A phenylalanine on a β-strand is the most distinctive residue of this site on an elongin-B-like protein from a chordate. The binder set against it was a 68-residue miniprotein. All structures and binding outcomes here came from computer prediction, with nothing measured at the bench.

Target sequence: MGGVTTEKRQLSSSTVSLPGTDHQMDVFLMIQRRKTTIFTDAKENSTVFELKCIIESILKQPPREQKLFKNDQLLKDSMTLLECGFTGENTPAEAPALLRLAFLADEISAHRS

Starting binder: PSIRKIEELIKIIEREAKLSPEEARKIRAFLYAIKKFIARKGASDARLKFYRRKRKGSRESRTLVLTQ

Co-folded model of the target and the binder:
Amino acid sequence: MGGVTTEKRQLSSSTVSLPGTDHQMDVFLMIQRRKTTIFTDAKENSTVFELKCIIESILKQPPREQKLFKNDQLLKDSMTLLECGFTGENTPAEAPALLRLAFLADEISAHRS
Amino acid sequence: PSIRKIEELIKIIEREAKLSPEEARKIRAFLYAIKKFIARKGASDARLKFYRRKRKGSRESRTLVLTQ
């Protein structure tokens, strides 16, 4: 009989990611803007907006004035980190994923010509 | 220097008996990744600030801010 039965209970058939609805994986992030780099962890089901709130507490810029990018893709506030493609498997602590951060104020200053 | 602070944090984690082995391993791995980043980018003169955030559900989130 063995452990095969136990492993089956661990998996609900191929829903979003893995079973264990109360235990989202941690993702580790490196958020870079100009000379500032923020290293932080978050849950896979955290939203981009929640991440912007963390950034606000540190850099004092409200979320609506922040833009976050994965590579060149602008991330929407309502997306989860999982929906953005960050998983505990691909963004472990030893290899944090890079996000770029821009502020609207930076762009406004550059456009005031 | 920021690298020395990271090395000190790693030593603290290695001595902290209260952390679970999994938590300690994750934190240590993250600190090593940050140290590697600092070395590769030549950011040894950067200022480093550490923030601890308590989340509901008893999990702590840790944030380090590196400013060159």
């Amino acid at each position: 009989m063995g452990g095969v039965t136990t492993e089956k209970r661990q998996l609900s058939s191929s829903t979003v990611s893995l079973p264990g609805t109360d235990h989202q994986m941690d993702v580790f992030l490196m958020i870079q803007r100009r000379k500032t780099t923020i290293f932080t962890d978050a849950k896979e089901n955290s939203t981009v907006f929640e991440l912007k709130c963390i950034i606000e507490s540190i850099l004092k810029q409200p979320p609506r004035e922040q833009k976050l990018f994965k590579n060149d893709q602008l991330l929407k506030d309502s997306m989860t980190l999982l929906e953005c493609g960050f998983t505990g498997e691909n963004t472990p602590a030893e290899a944090p994923a890079l996000l770029r951060l821009a502020f609207l104020a930076d762009e406004i200053s550059a456009h005031r010509s | 220097p920021s690298i020395r602070k990271i090395e000190e944090l790693i030593k603290i984690i290695e001595r902290e008996a209260k952390l679970s082995p999994e938590e300690a391993r994750k934190i240590r791995a993250f600190l090593y990744a940050i140290k590697k980043f600092i070395a590769r980018k030549g950011a040894s003169d950067a200022r480093l600030k550490f923030y601890r955030r308590k989340r509901k559900g008893s999990r702590e989130s840790r944030t380090l801010v590196l400013t060159q």

That phenylalanine is target Phe39. In the starting model, the binder's second strand paired with the target's backbone from Lys35 to Phe39, while its second helix covered Phe39 and nearby Phe28, Met30 and Pro96. The binder's strands also met the target helix carrying Ile54 and Ile58.

## Candidate 1: K26H+A29N+F30V

K26H+A29N+F30V was computed against the starting design, and the outcome was strongly negative for binding. No reliable pose emerged. In the binder's second helix, Lys26 had formed a salt bridge with target Asp26, Ala29 had touched target Ala93 and Glu94, and Phe30 had spanned target Phe28, Phe39, Thr40, Ala93 and Pro96. Valine probably could not fill that space, though the substitutions were not separated.

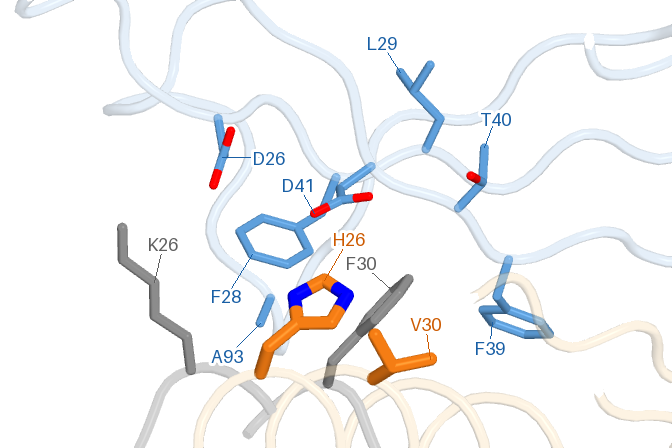
F30V and K26H near target Asp26, Phe28 and Phe39, with old side chains gray, new ones orange and target residues blue. Only one of the repeated predictions is pictured each time, with dashes for its possible hydrogen bonds; a bond that most other predictions lack is treated as absent in the text.

## Candidate 2: A29V+A33H+I34F

For A29V+A33H+I34F, the prediction came back far worse than the start, with no trustworthy placement of the binder. Its two alanines had faced the target loop from Ala93 to Pro96, and its Ile34 had leaned on target Phe39. Enlarging all three at once may have crowded the helix face.

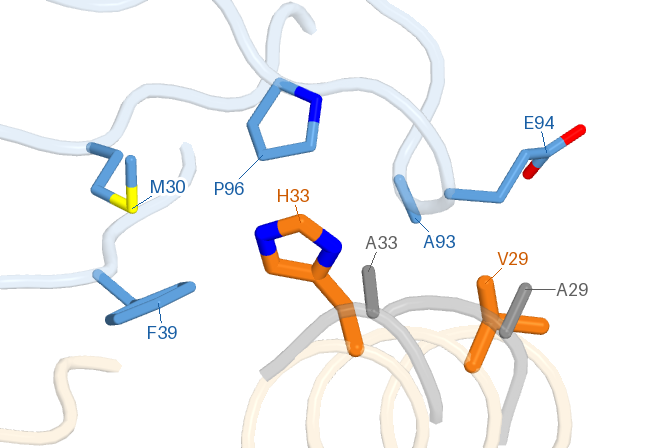
A33H and A29V beside target Ala93, Glu94 and Pro96.

## Candidate 3: A33L+I34L+L64W

Carrying A33L+I34L+L64W, the binder was predicted to bind far worse than the start. Its Leu33 traded target Glu94 for Phe39 and kept Pro96, but its Leu34 lost the hold isoleucine had on target Phe39. Binder Trp64 preserved the strand pairing, while binder Arg53 left target Ile54 and Ser57. Keeping the side chains hydrophobic was apparently not enough; shape seemed to matter too.

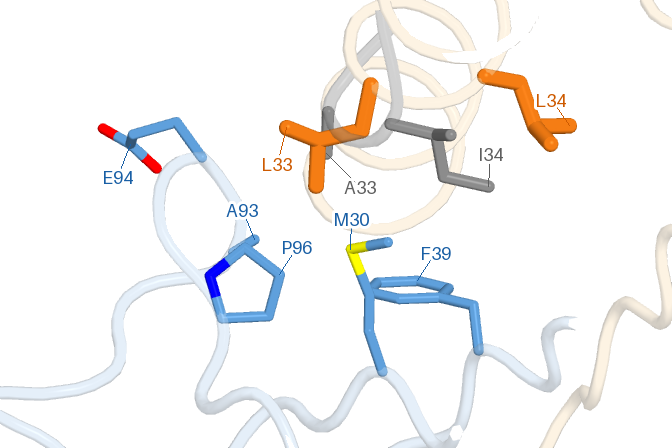
A33L and I34L around target Phe39 and Pro96.

## Candidate 4: F37Q+Y51R+V65R

As for F37Q+Y51R+V65R, the modelled binder held the target much more loosely. Its Gln37 kept target Met30 and Phe39 but lost Thr37. Binder Tyr51 and Val65 had both covered target Ile58, and neither arginine did, plausibly because a charged group is a poor cover for a greasy patch. The pose shifted, and binder Asp45 paired with the target strand at Lys35 and Thr37.

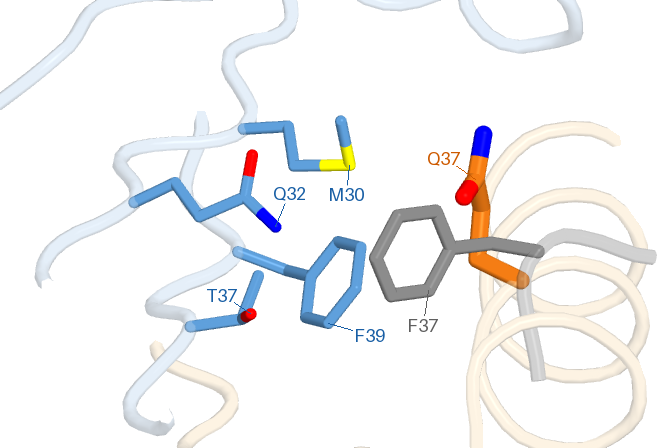
F37Q near target Met30, Thr37 and Phe39.

## Candidate 5: R55L+S61E

The computed effect of R55L+S61E on binding was strongly negative. Binder loop residue Arg55 had only grazed the target, and leucine made no lasting contact. Binder Ser61 had hydrogen-bonded to target Asp41, including its backbone, whereas glutamate hardly reached it. Putting one acid beside another may have added repulsion to the lost bonds.

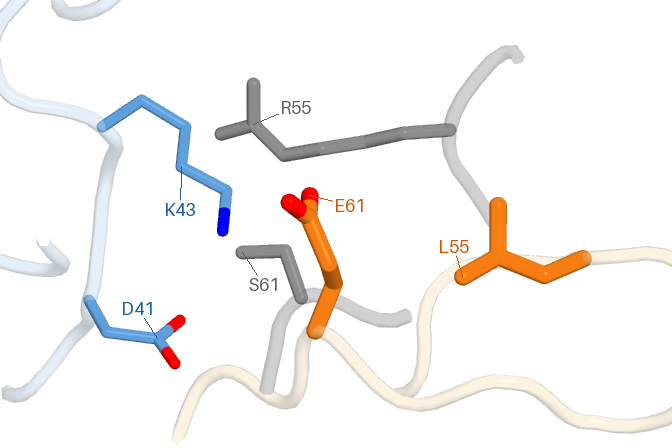
R55L and S61E near target Asp41 and Lys43, with the old binder laid onto the new pose.

## Candidate 6: A33F+T63S+L64F

Set against the start, A33F+T63S+L64F came out better in predicted binding. Binder Ala33 had touched target Glu94 and Pro96; phenylalanine reached Met30 and Phe39 while keeping Pro96. Binder Ser63 retained the hydrogen bond to target Thr40, and binder Phe64 the backbone pairing with Phe39. The binder's Arg59 also gained hydrogen bonds to target Asn45 and Ser46.

A ring filling out the hydrophobic cluster is an appealing explanation, but it was not isolated. All three substitutions were carried forward in the best design so far.

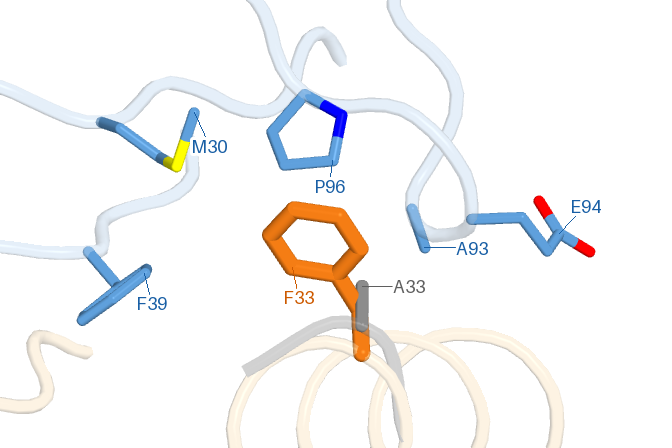
A33F among target Met30, Phe39 and Pro96.

## Candidate 7: F33N+F64V+V65I

With F33N+F64V+V65I, the binder was expected to bind far worse than the best design so far. Its Asn33 touched target Glu94 and Pro96, giving up Met30 and Phe39, which a short polar side chain is poorly suited to cover. Binder Val64 kept the backbone pairing, and binder Ile65 swapped target Ile38 for Thr36 while staying on Ile58.

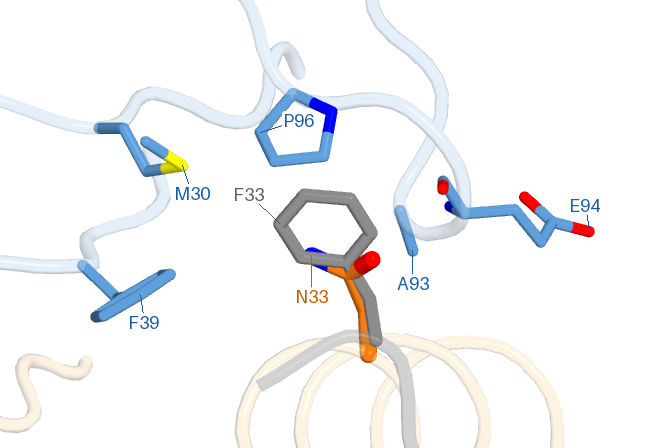
F33N near target Met30, Phe39, Glu94 and Pro96.

## Candidate 8: S61F+F64I+L66S

On S61F+F64I+L66S, the prediction was much looser binding, without a dependable pose. All three lay in the binder's second strand, where Leu66 had paired with target Thr37 and rested on Phe39. Serine can make the same backbone bond but offers little nonpolar surface, which may have contributed.

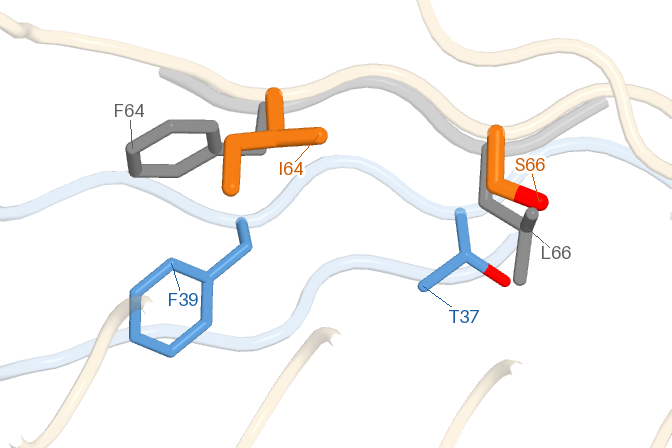
L66S and F64I beside target Thr37 and Phe39.

## Candidate 9: R59K+V65E+L66E

Computing R59K+V65E+L66E gave a strongly negative result for binding and no settled complex. Binder Arg59 had contacted target Lys43, Asn45, Ser46 and Glu50, and lysine at least kept its charge. The glutamates are likelier culprits, since they put charges where binder Val65 had met target Ile38 and Ile58 and binder Leu66 had met target Phe39.

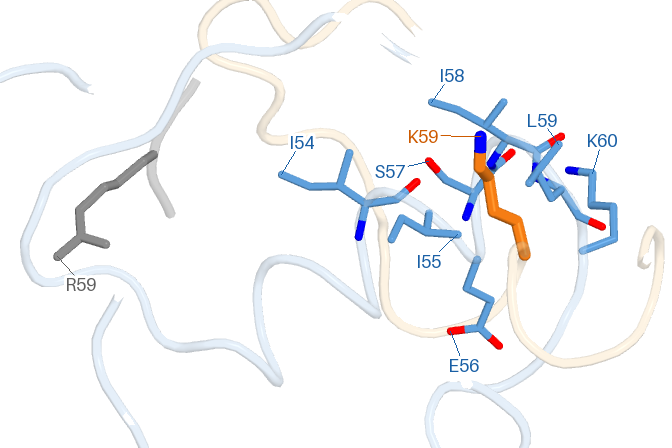
R59K with target residues Ile54 through Lys60, the variant laid onto the earlier design's pose.

## Candidate 10: F30Y+F33V+S61F

The entry for F30Y+F33V+S61F read worse in predicted binding than the best design so far. Binder Tyr30 hydrogen-bonded to target Asp41 but left Ala93 and Pro96. Binder Val33 lost target Met30, binder Phe61 settled on target Ile54, and the pose moved. The new polar bonds apparently did not repay the disturbed packing.

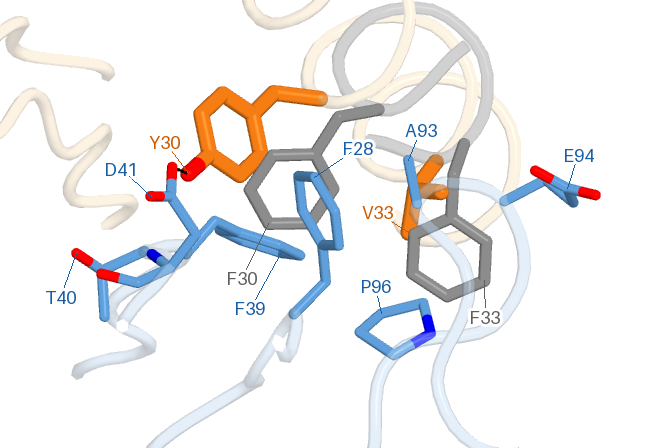
F30Y and F33V near target Phe28, Phe39, Asp41 and Pro96.

## Candidate 11: R25W+F37K

Bearing R25W+F37K, the binder was modelled as binding far worse. Tryptophan removed the salt bridge from binder Arg25 to target Glu94 and made no stable contact of its own. Binder Lys37 still touched target Met30 but lost Phe39, suggesting that a flexible, charged chain was a poor stand-in for the ring.

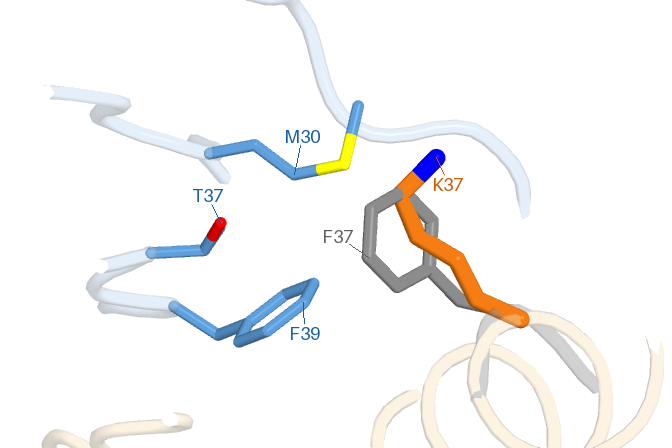
F37K beside target Met30, Thr37 and Phe39.

## Candidate 12: F30L+R62T+S63K

Regarding F30L+R62T+S63K, the binder was predicted to hold the target more loosely. Its Leu30 kept only target Phe39 from the broad surface phenylalanine had covered, probably for lack of reach. Binder Thr62 lost the backbone hydrogen bonds to target Thr40 and Asp41, and binder Lys63 lay against target Thr40 and Ile54 without serine's hydrogen bond. The pose shifted as well.

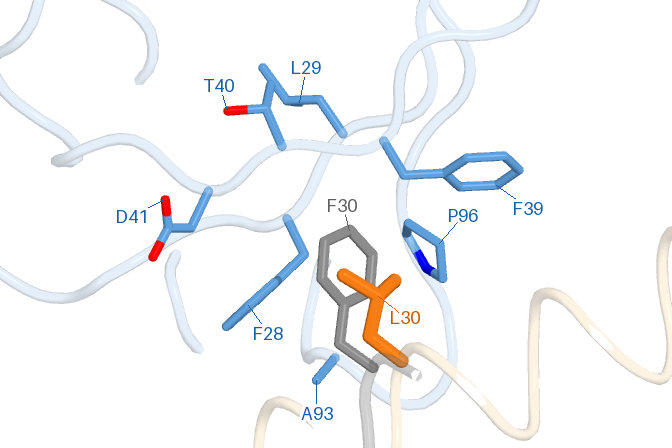
F30L near target Phe28, Phe39, Ala93 and Pro96.

## Candidate 13: R25T+F64N+Q68E

R25T+F64N+Q68E was computed to be strongly negative for binding, and the binder could not be placed with confidence. Threonine could not keep binder Arg25's salt bridge to target Glu94. Binder positions 64 and 68 had bonded through their backbones to target Phe39 and Lys35, so the old contacts explain little. Asparagine's low preference for strands may have weakened the pairing.

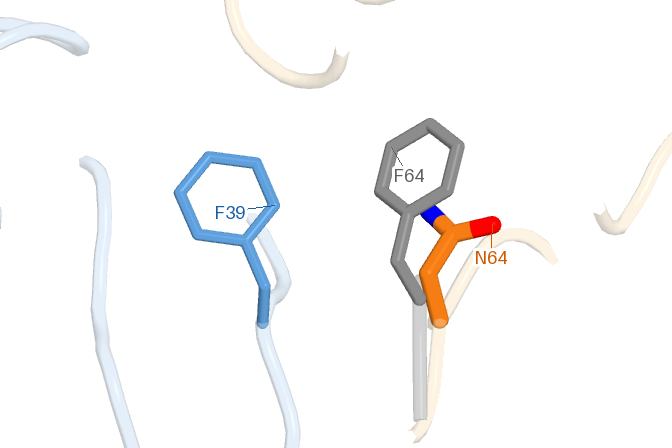
F64N next to target Phe39.

## Candidate 14: F33I+R55K+R62T

For F33I+R55K+R62T, the predicted verdict was worse than the best design so far. Binder Lys55 stayed off the target, and binder Thr62 kept its backbone bonds to target Thr40 and Asp41. Binder Ile33 touched target Glu94 and Pro96 but missed Met30 and Phe39, and binder Leu66 also slipped off Phe39. Thinner coverage of that ring is a plausible cause.

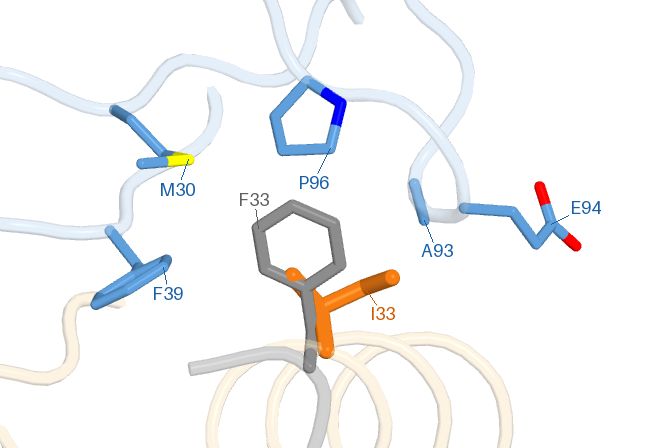
F33I near target Met30, Phe39, Glu94 and Pro96.

## Candidate 15: R53H+R62N+S63T

Carrying R53H+R62N+S63T, the binder was expected to bind about like the best design so far. Its His53 settled on target Ile54 and Ile58, its Asn62 added hydrogen bonding to target Asp41, and its Thr63 kept the Thr40 bond while reaching target Ile58. Binder Arg59 lost target Ser46. The extra contacts brought no clear gain, and the substitutions were not kept.

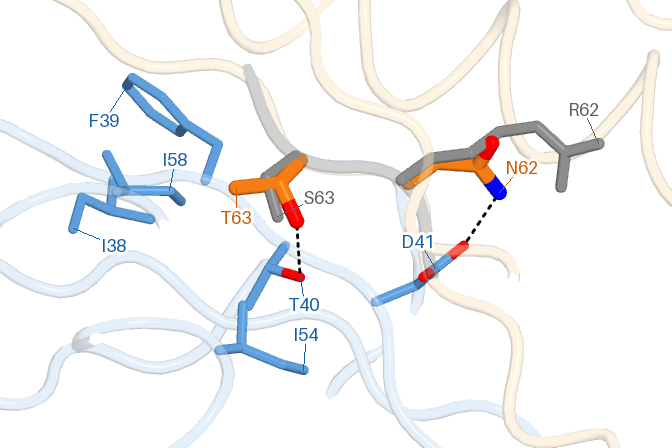
S63T and R62N near target Thr40, Asp41 and Ile58.

## Candidate 16: S2A+L66V

As for S2A+L66V, the modelled binder held the target more tightly. Binder position 2, in the first helix, stayed off the interface. Binder Val66 kept leucine's pairing with target Thr37 and its contact with Phe39, while binder Phe37 regained target Thr37. Valine favors strands and alanine favors helices, so either may have steadied the fold. Both were carried forward.

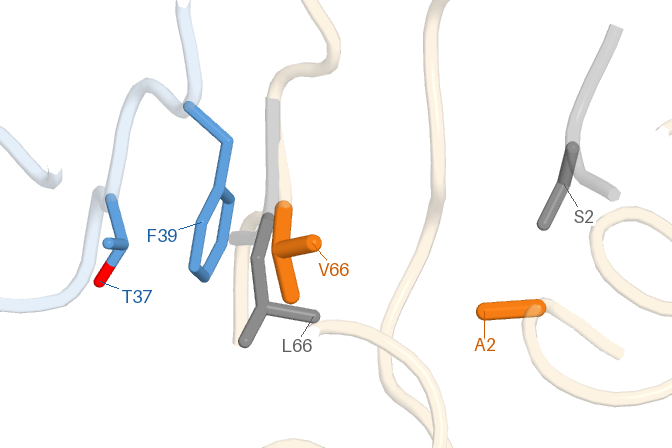
L66V and S2A, with target Thr37 and Phe39.

## Candidate 17: A24K+K26N+S61T

The computed outcome of A24K+K26N+S61T against the best design so far was positive for binding. Binder Lys24 made no lasting target contact, and binder Thr61 only brushed target Thr40, Asp41 and Ile54. Binder Asn26 stayed on target Phe28 but gave up the Asp26 salt bridge, and the bridge from binder Arg25 to target Glu94 also disappeared. These contacts do not explain the gain. All three substitutions were kept.

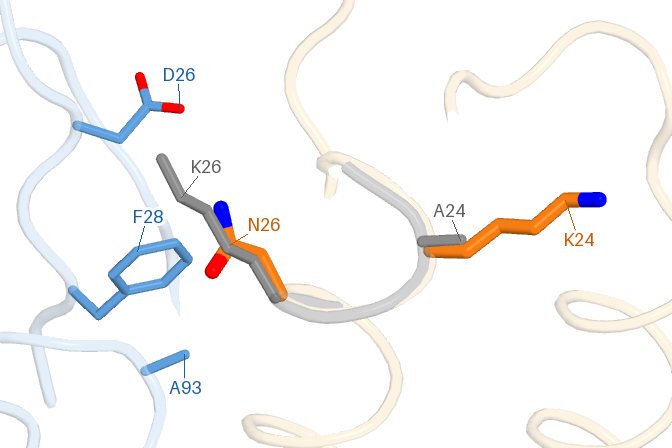
K26N and A24K near target Asp26, Phe28 and Ala93.

## What this target wants from a binder

The best design overall was candidate 17, carrying S2A+A24K+K26N+A33F+S61T+T63S+L64F+L66V. It was predicted to bind far better than the start, with a confidently modelled interface.

Final binder: PAIRKIEELIKIIEREAKLSPEEKRNIRAFLYFIKKFIARKGASDARLKFYRRKRKGSRETRSFVVTQ

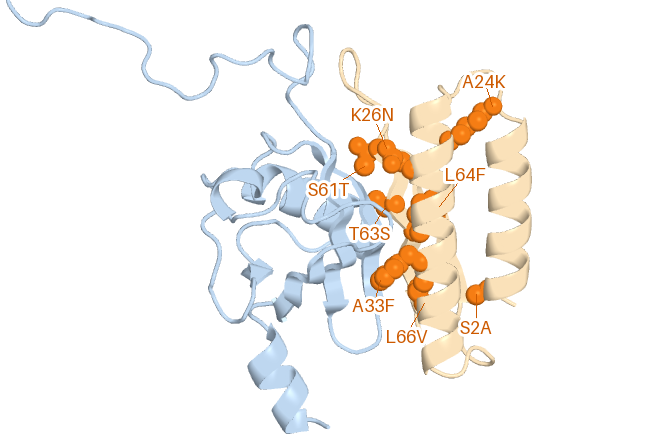
The whole final complex, with the target pale blue, the binder pale orange and side chains that differ from the start as orange spheres.

The predictions favored a hydrophobic helix face around target Phe39. That meant phenylalanine at binder positions 30, 33 and 37, together covering target Phe28, Met30, Phe39 and Pro96, supported by the binder's Ala29 and Ile34. Of the side chains modelled at binder position 33, only phenylalanine reached both target Met30 and Phe39.

They also favored an intact strand pairing, with binder Phe64, Val66 and Gln68 bonding through their backbones to target Phe39, Thr37 and Lys35. Binder position 63 suited serine or threonine for the hydrogen bond to target Thr40. Binder Val65 and Tyr51 supplied nonpolar cover for target Ile58, with the valine also on Ile38.

Since substitutions always came in groups, individual preferences remain inferences. The predictions argued against shrinking the binder's three helix phenylalanines, putting charges at its positions 37, 51, 65 or 66, or placing an acid beside target Asp41. The salt bridges to target Asp26 and Glu94 appeared dispensable, and added polar contacts did not make up for lost packing around target Phe39.